Mutations in a minibinder against Pseudomonas isopentenyl-diphosphate Delta-isomerase

The starting design is a 64-residue minibinder that lays two helices and an acidic N-terminal segment against Pseudomonas isopentenyl-diphosphate Delta-isomerase. All structures and binding outcomes here come from computation, not experiment.

Target sequence: MEEQLILVDARDNPTGHAPKMRVHREGLLHRAFSIFIFDEKGRLLLQQRALGKYHSAGLWTNTCCGHPRHGEATRAAAKRRLSEEMGLDCQPMIEVTAFVYREQVSNELIEHEYDHVYVGLSRVDPVANPEEALDWKWVALTDIERDVRAEPGGYTVWFRTILQQQGVAGIGTWKTLVGSP

Starting binder: EESNDPDDRNFDEESAEQFERLMAFYYVMKFVDGMPLTEDELATIRRLTGRYQRYKRRKRREQQ

In silico complex, binder last:
């Protein structure tokens, strides 16, 4: 059974649901989340996408992203995927902001998301699911800005979009919501 | 009326506690650190405030 995503308007009001592939083929605006996990030293956890992923394989990105299924609360979906992809159960995990973006992610696929941004803290390293993540690393925010500027093609389109819109300074403020320096 | 949004229906006590933390965080940013809120942050606050208020109303009805 193909996963059903939640369609939304620009104010995040549900307008229906549709199969995942249709949503991405047609660029339909849908509910989504991006997760940013910090450690006690203020470093951000990055994930390298597994080589078997349908698009953006092998690229580095924020800790975890995904979509609530039809009928699923976004916070519940975020907790579920963080556990499935990275083996983490971070509490609290708090929505700090949300924004709409639309980006081409392959020749035929478009991400058009109402993206809910969650922040969390972990005192332990991830146990990454090899079907989802090839690697992971804890990175200081100042290093991320330098590294993405040096090799932007090594990072997902949506991660680069988030960095452009929020700035490293903006992302840096999110750490204090969950008690990271 | 009853919401069809799972984010509204499933807003629970944990969600309410997290919302209260978020509001404290934004208060510190605005008044202590002097950092104005963005339009996206304000939209998020409005959306979550509505859910929080509906949750509190539901909670009061359940305790009658």
């Amino acid at each position: 059974m193909e996963e059903q995503l939640i369609l939304v308007d620009a104010r995040d009001n549900p307008t229906g649901h549709a199969p995942k592939m249709r949503v991405h083929r047609e660029g339909l605006l849908h509910r989504a989340f991006s997760i940013f996990i910090f450690d006690e030293k203020g470093r951000l956890l990055l994930q390298q996408r597994a080589l078997g992923k349908y698009h953006s394989a092998g690229l580095w990105t924020n800790t975890c992203c995904g979509h609530p299924r039809h009928g699923e609360a976004t916070r519940a979906a975020a907790k579920r995927r963080l556990s499935e992809e990275m083996g983490l159960d971070c509490q609290p995990m708090i929505e700090v902001t949300a924004f709409v973006y639309r980006e081409q992610v392959s020749n035929e696929l478009i991400e058009h998301e109402y993206d809910h941004v969650y922040v969390g803290l972990s005192r332990v390293d991830p146990v990454a699911n090899p079907e989802e993540a090839l690697d992971w690393k804890w990175v200081a925010l100042t290093d991320i800005e330098r590294d993405v500027r040096a090799e932007p093609g090594g990072y997902t389109v949506w991660f680069r979009t988030i960095l452009q819109q929020q700035g490293v300074a903006g992302i840096g403020t999110w750490k204090t919501l969950v008690g990271s320096p | 009326e009853e919401s069809n949004d799972p984010d509204d229906r499933n807003f629970d006590e944990e969600s309410a506690e997290q919302f209260e933390r978020l509001m404290a965080f934004y208060y510190v940013m605005k008044f202590v650190d002097g950092m104005p809120l963005t339009e996206d942050e304000l939209a998020t606050i409005r959306r979550l405030t509505g859910r929080y208020q509906r949750y509190k109303r539901r909670k009061r009805r359940e305790q009658q």

At the binder's N-terminal end, D5 and D7 pair with target R31, while D12 and E14 reach target R75. Helix 2 runs across target I94 and V96 and sets F25 against T173 and L177 on a target helix. Helix 3 follows the target strand from E95 to F99, with the binder's R47 and R51 near target E95 and D12.

1. The first mutant is S15→D, in helix 2, where the serine only grazes target R75. It is a better predicted binder and becomes the running best. The aspartate forms a salt bridge with R75, so the gain probably comes from offering a negative charge to an arginine already within reach.

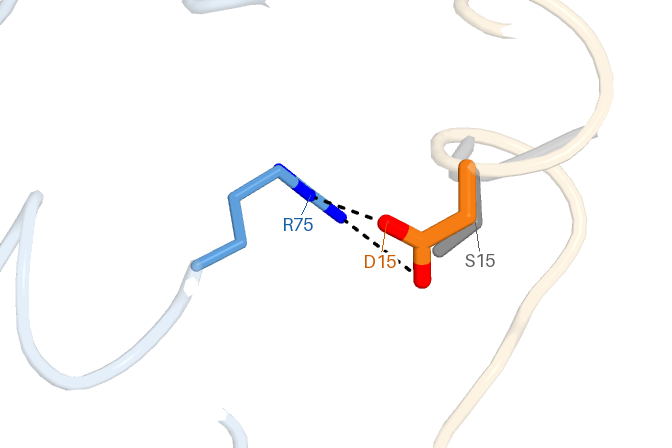
S15→D beside target R75, with the old side chain gray, the new one orange and target residues blue. Dashes in these pictures mark polar contacts in a single prediction; the description keeps to bonds found in a majority of the models.

2. F25→S replaces the helix 2 ring that rests on target T173, W174 and L177. Predicted binding is far weaker, and the mutation is dropped. The mutant has no reliable placement on the target. Serine is small and polar, and presumably cannot cover the nonpolar surface that the ring covers.

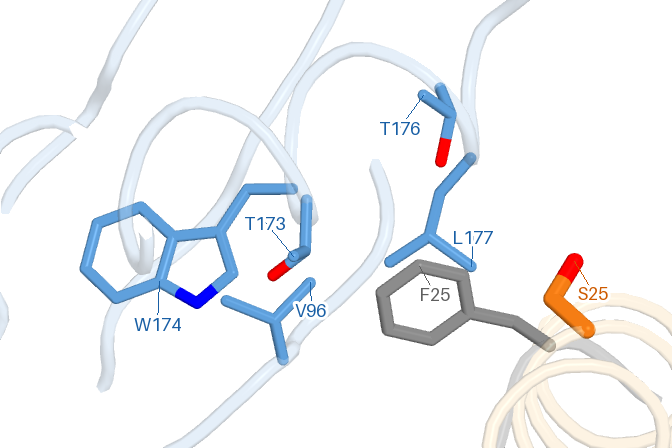
F25→S with target V96, T173, W174, T176 and L177.

3. D15→H exchanges the aspartate that pairs with target R75. The result is a large predicted loss, so D15 stays. No dependable binding pose emerges. Histidine gives up the negative charge, but the original serine lacked it too, so the bulk of the ring may be an added problem.

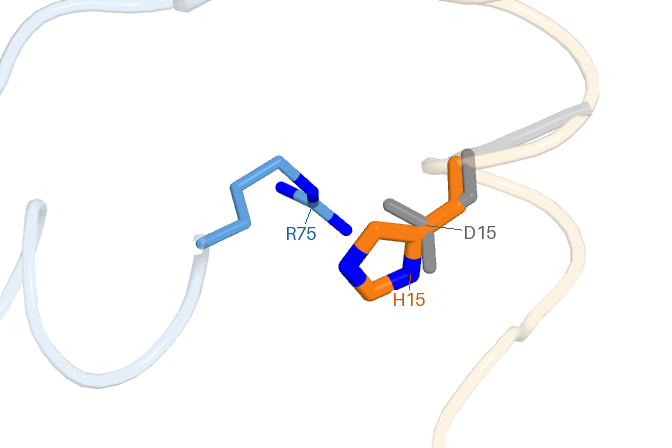
D15→H, laid onto the earlier design's pose, near target R75.

4. In D5→S/M29→Y, the loop aspartate lies against target P14 and pairs with R31, while the helix 2 methionine just brushes target T173. This mutant is expected to be a much weaker binder and is discarded. Its position on the target is uncertain. Either the loss of the charge pair or crowding by the tyrosine could be responsible.

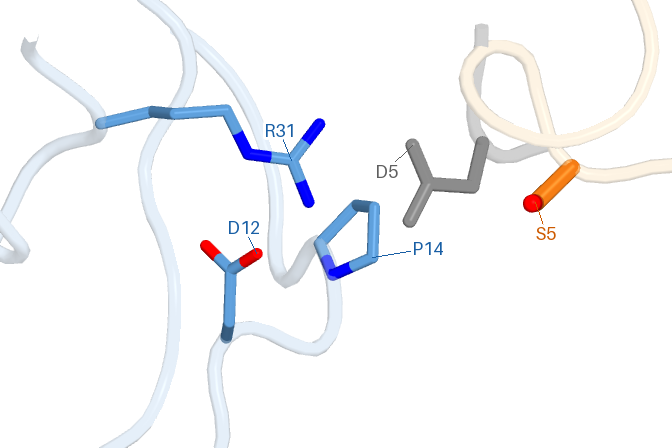
D5→S, laid onto the earlier design's pose, with target D12, P14 and R31.

5. E41→Q/L48→K alters two helix 3 residues at the edge of contact, E41 near target T97 and Q166, and L48 near target E95. Predicted affinity is higher, and both mutations enter the running best. K48 now lies against E95 and forms a salt bridge with it, Q41 still only skims T97, and binder Q18 gains a hydrogen bond to the backbone of target M93. The new charge pair is the most obvious explanation, although removing the negative charge at 41 may also help.

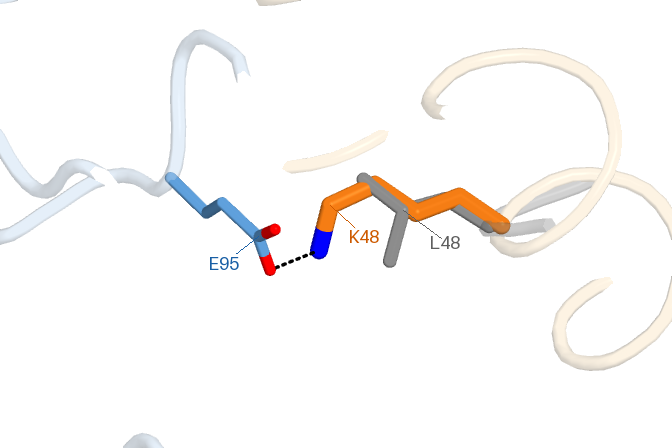
L48→K beside target E95.

6. E20→F/F25→Y changes two helix 2 residues: E20, which has no lasting contact with the target, and F25, which sits on target T173 and L177. The mutant is a far poorer predicted binder and is not kept. Y25 holds those contacts, adds target V96, and hydrogen bonds to the side chain and backbone of T173. F20 finds no partner, and binder E14 loses its salt bridge to target K79. These mixed changes do not readily explain so large a drop.

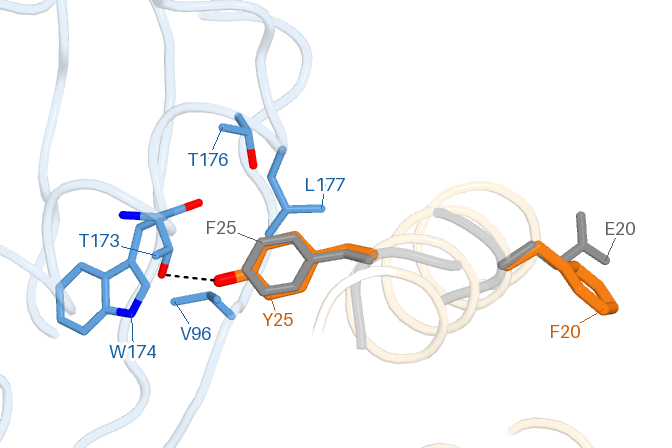
F25→Y and E20→F, with target V96, T173, W174, T176 and L177.

7. D12→E/R21→N lengthens the binder's loop acid that pairs with target R75 and shortens the helix 2 arginine lying on target I94. Predicted affinity is much lower, and the running best stands. E12 makes no stable contact, and N21 merely grazes target L177. Binder M35 settles onto target T173, but L22 leaves target V96 and L177, and R47 loses its hydrogen bond to target Y114. Side-chain length may matter at either position, since the disturbance spreads well beyond them.

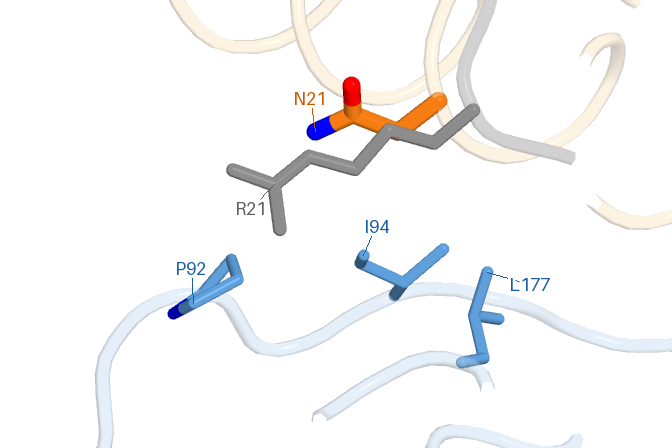
R21→N with target P92, I94 and L177.

8. F25→Y now comes alone, adding a hydroxyl to the ring on target T173 and L177. Predicted binding is about the same, and phenylalanine is retained. The tyrosine keeps both contacts and hydrogen bonds to the side chain and backbone of T173, perhaps only repaying the cost of taking its hydroxyl out of water. The loss in mutant 6 therefore points to E20→F, alone or in combination with the tyrosine.

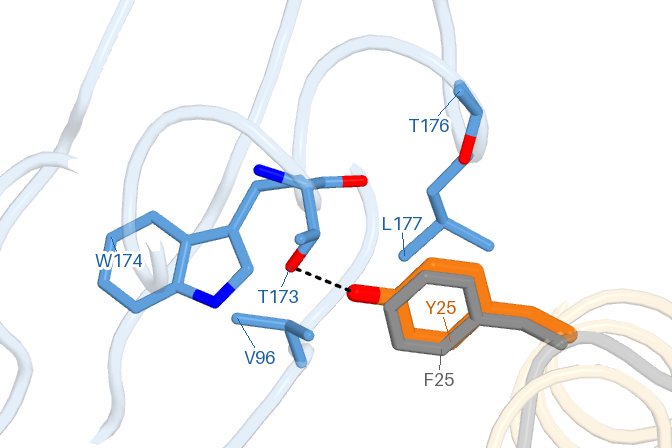
F25→Y with target V96, T173, W174, T176 and L177.

9. E14→R/R47→H changes two well-connected residues. E14, in helix 2, pairs with target R75 and K79, while R47, in helix 3, bridges target D12 and E95 and hydrogen bonds to Y114. A large predicted loss follows, and neither mutation survives. The model cannot place this mutant with confidence. Arginine at 14 would face like charges, and histidine at 47 has less reach and little charge, so either could be to blame.

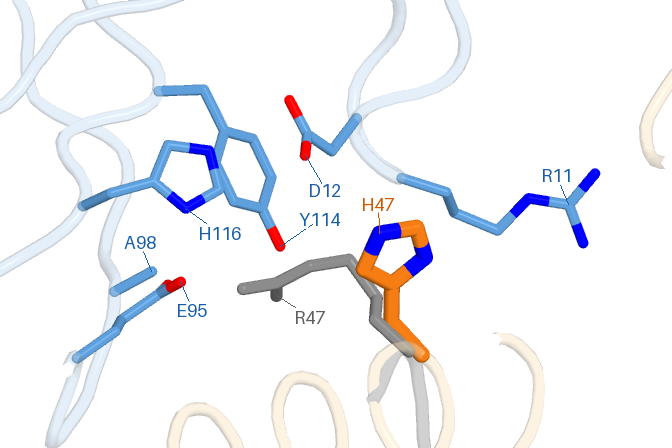
R47→H, laid onto the earlier design's pose, with target residues including D12, E95, Y114 and H116.

10. F11→Y adds a hydroxyl to a binder loop residue that makes no consistent contact with the target. Predicted affinity is essentially unchanged, and F11 stays. The tyrosine also remains clear of the target, which probably explains the indifference.

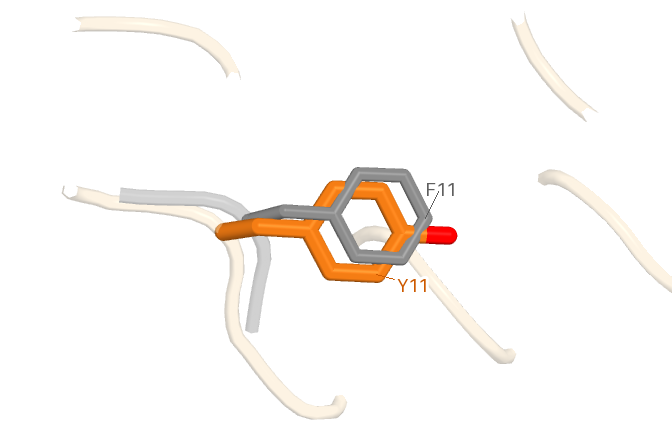
F11→Y, with no target residue close enough to be drawn.

11. D15→S returns the helix 2 partner of target R75 to its starting identity. This is a poorer predicted binder, so the aspartate remains. Serine hydrogen bonds to R75, and elsewhere binder N10 meets target A73 and F25 meets target W174. These contacts apparently do not make up for the salt bridge, in agreement with mutant 1.

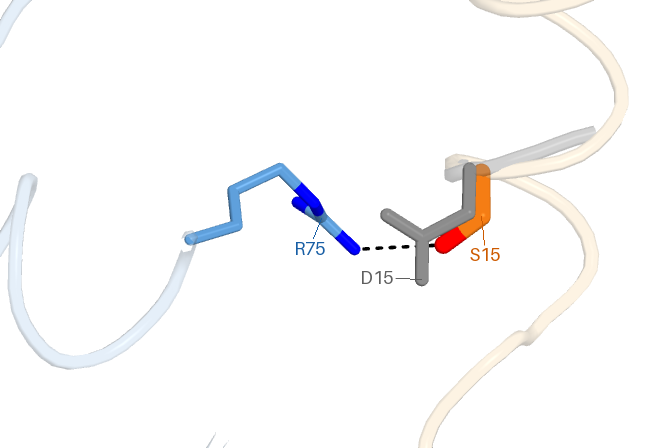
D15→S beside target R75.

12. A43→V enlarges a helix 3 residue that has no regular contact with the target. Predicted binding is weaker, and the alanine is kept. The valine makes only glancing contact with target Y114, which does not explain the loss. One possibility is that valine, branched close to the backbone, suits the helix less well than alanine.

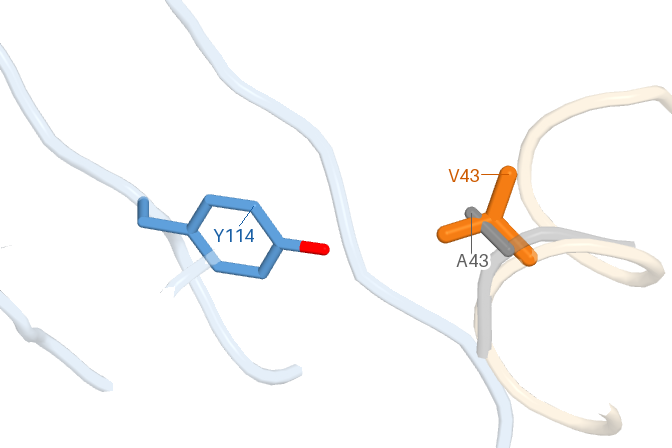
A43→V near target Y114.

13. D40→N removes the charge from a helix 3 residue resting on target F99. It brings a predicted gain and joins the running best. The asparagine lies against both A98 and F99 of the target. A neutral amide of nearly the same size is probably easier than a carboxylate to bring against these nonpolar residues.

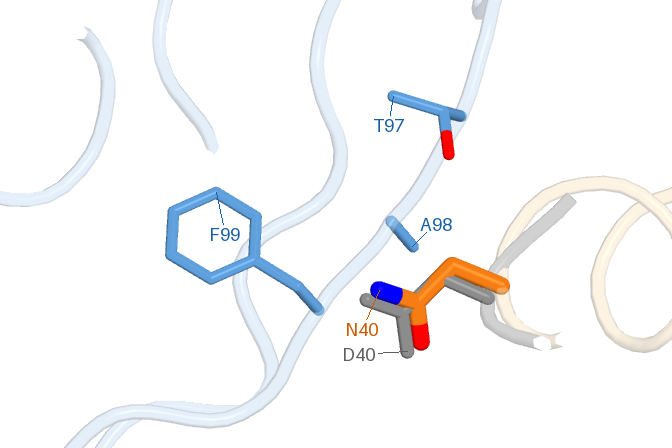
D40→N with target T97, A98 and F99.

14. F25→Y is tested on the design carrying N40, where the phenylalanine still rests on target T173 and L177. Predicted affinity again stays about level, and the mutation is not adopted. The tyrosine covers target V96 as well and hydrogen bonds to T173. The ring seems to do the useful work, with little added by the hydroxyl.

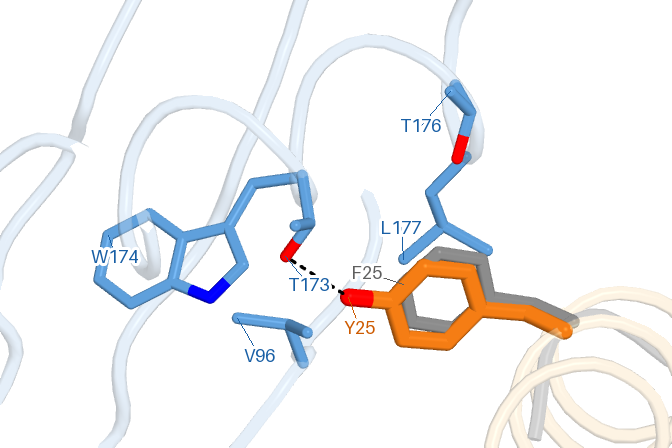
F25→Y with target V96, T173, W174, T176 and L177.

15. D5→P/R47→K replaces the loop aspartate on target P14 and R31, along with the helix 3 arginine that pairs with target D12 and E95 and hydrogen bonds to Y114 and H116. The mutant is expected to be a far weaker binder and is set aside. It yields no trustworthy pose. Proline removes a charge and restricts the loop, while lysine keeps its charge but cannot offer arginine's spread of hydrogen bonds. Their separate effects are unknown.

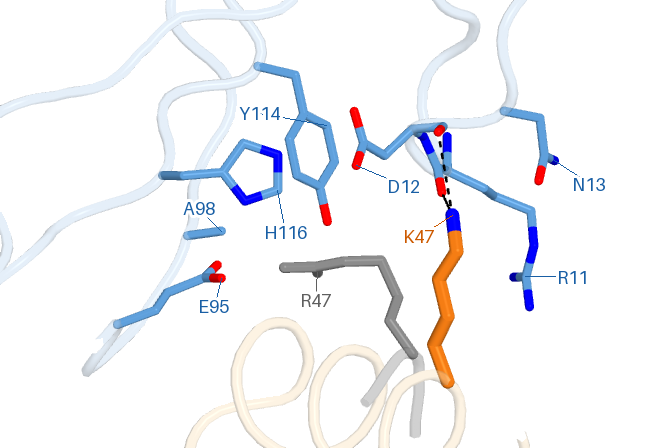
D5→P/R47→K at position 47, laid onto the earlier design's pose, with target residues including D12, E95, Y114 and H116.

16. M29→L swaps the helix 2 methionine that lightly touches target T173. Predicted binding shows no real change, and M29 is retained. The leucine sits more fully on T173 and binder F25 picks up target V96, but R47 loses its hydrogen bond to target H116. These small shifts may simply cancel.

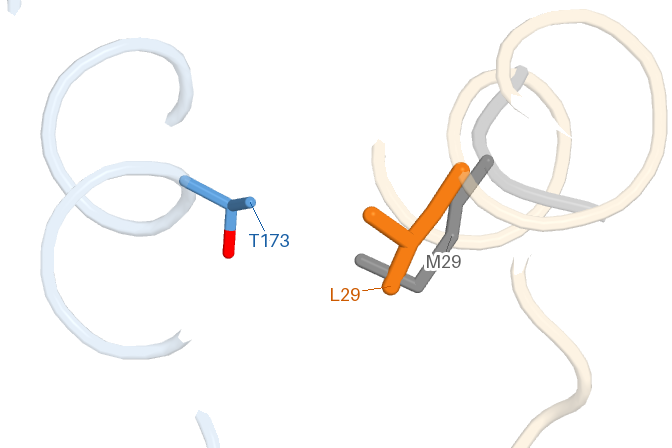
M29→L beside target T173.

The best design overall is mutant 13, which carries S15→D/D40→N/E41→Q/L48→K. It is a far better predicted binder than the starting design, and its interface is modelled with confidence.

Final binder: EESNDPDDRNFDEEDAEQFERLMAFYYVMKFVDGMPLTENQLATIRRKTGRYQRYKRRKRREQQ

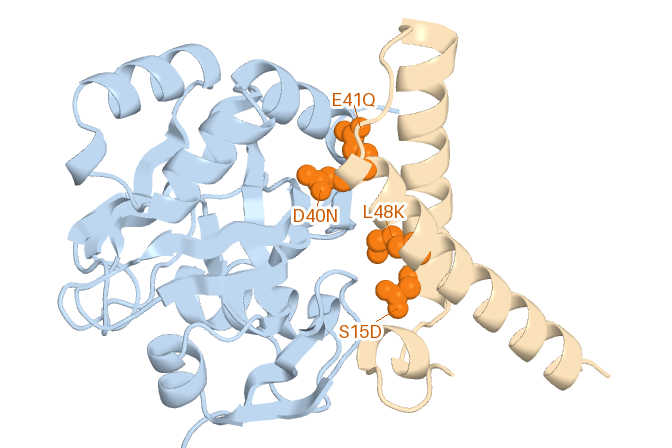
The final complex, with the target pale blue, the binder pale orange and the side chains that differ from the start as orange spheres.

The predictions favor a binder that matches this target's charged patches and covers the nonpolar surface between them. Target R75 is best served by acids at binder positions 12, 14 and 15, with the clearest evidence for aspartate at 15, and target R31 is met by D5 and D7. Target D12 and E95 suit the binder's basic R47, K48 and R51. Position 25 needs an aromatic ring against target T173 and L177, with phenylalanine and tyrosine about equal. Around it, binder Q18, R21, L22 and Y26 hold the target's M93 to V96 stretch. Neutral asparagine is preferred to aspartate at 40, against target A98 and F99.

The predictions argue against serine at 25, histidine or serine at 15, valine at 43 and probably phenylalanine at 20. Binder D5, D12, E14, R21 and R47 are also best left alone, although each changed only in double mutants, so none is shown to be essential individually. Tyrosine at 11 and leucine at 29 are tolerated but bring no predicted advantage.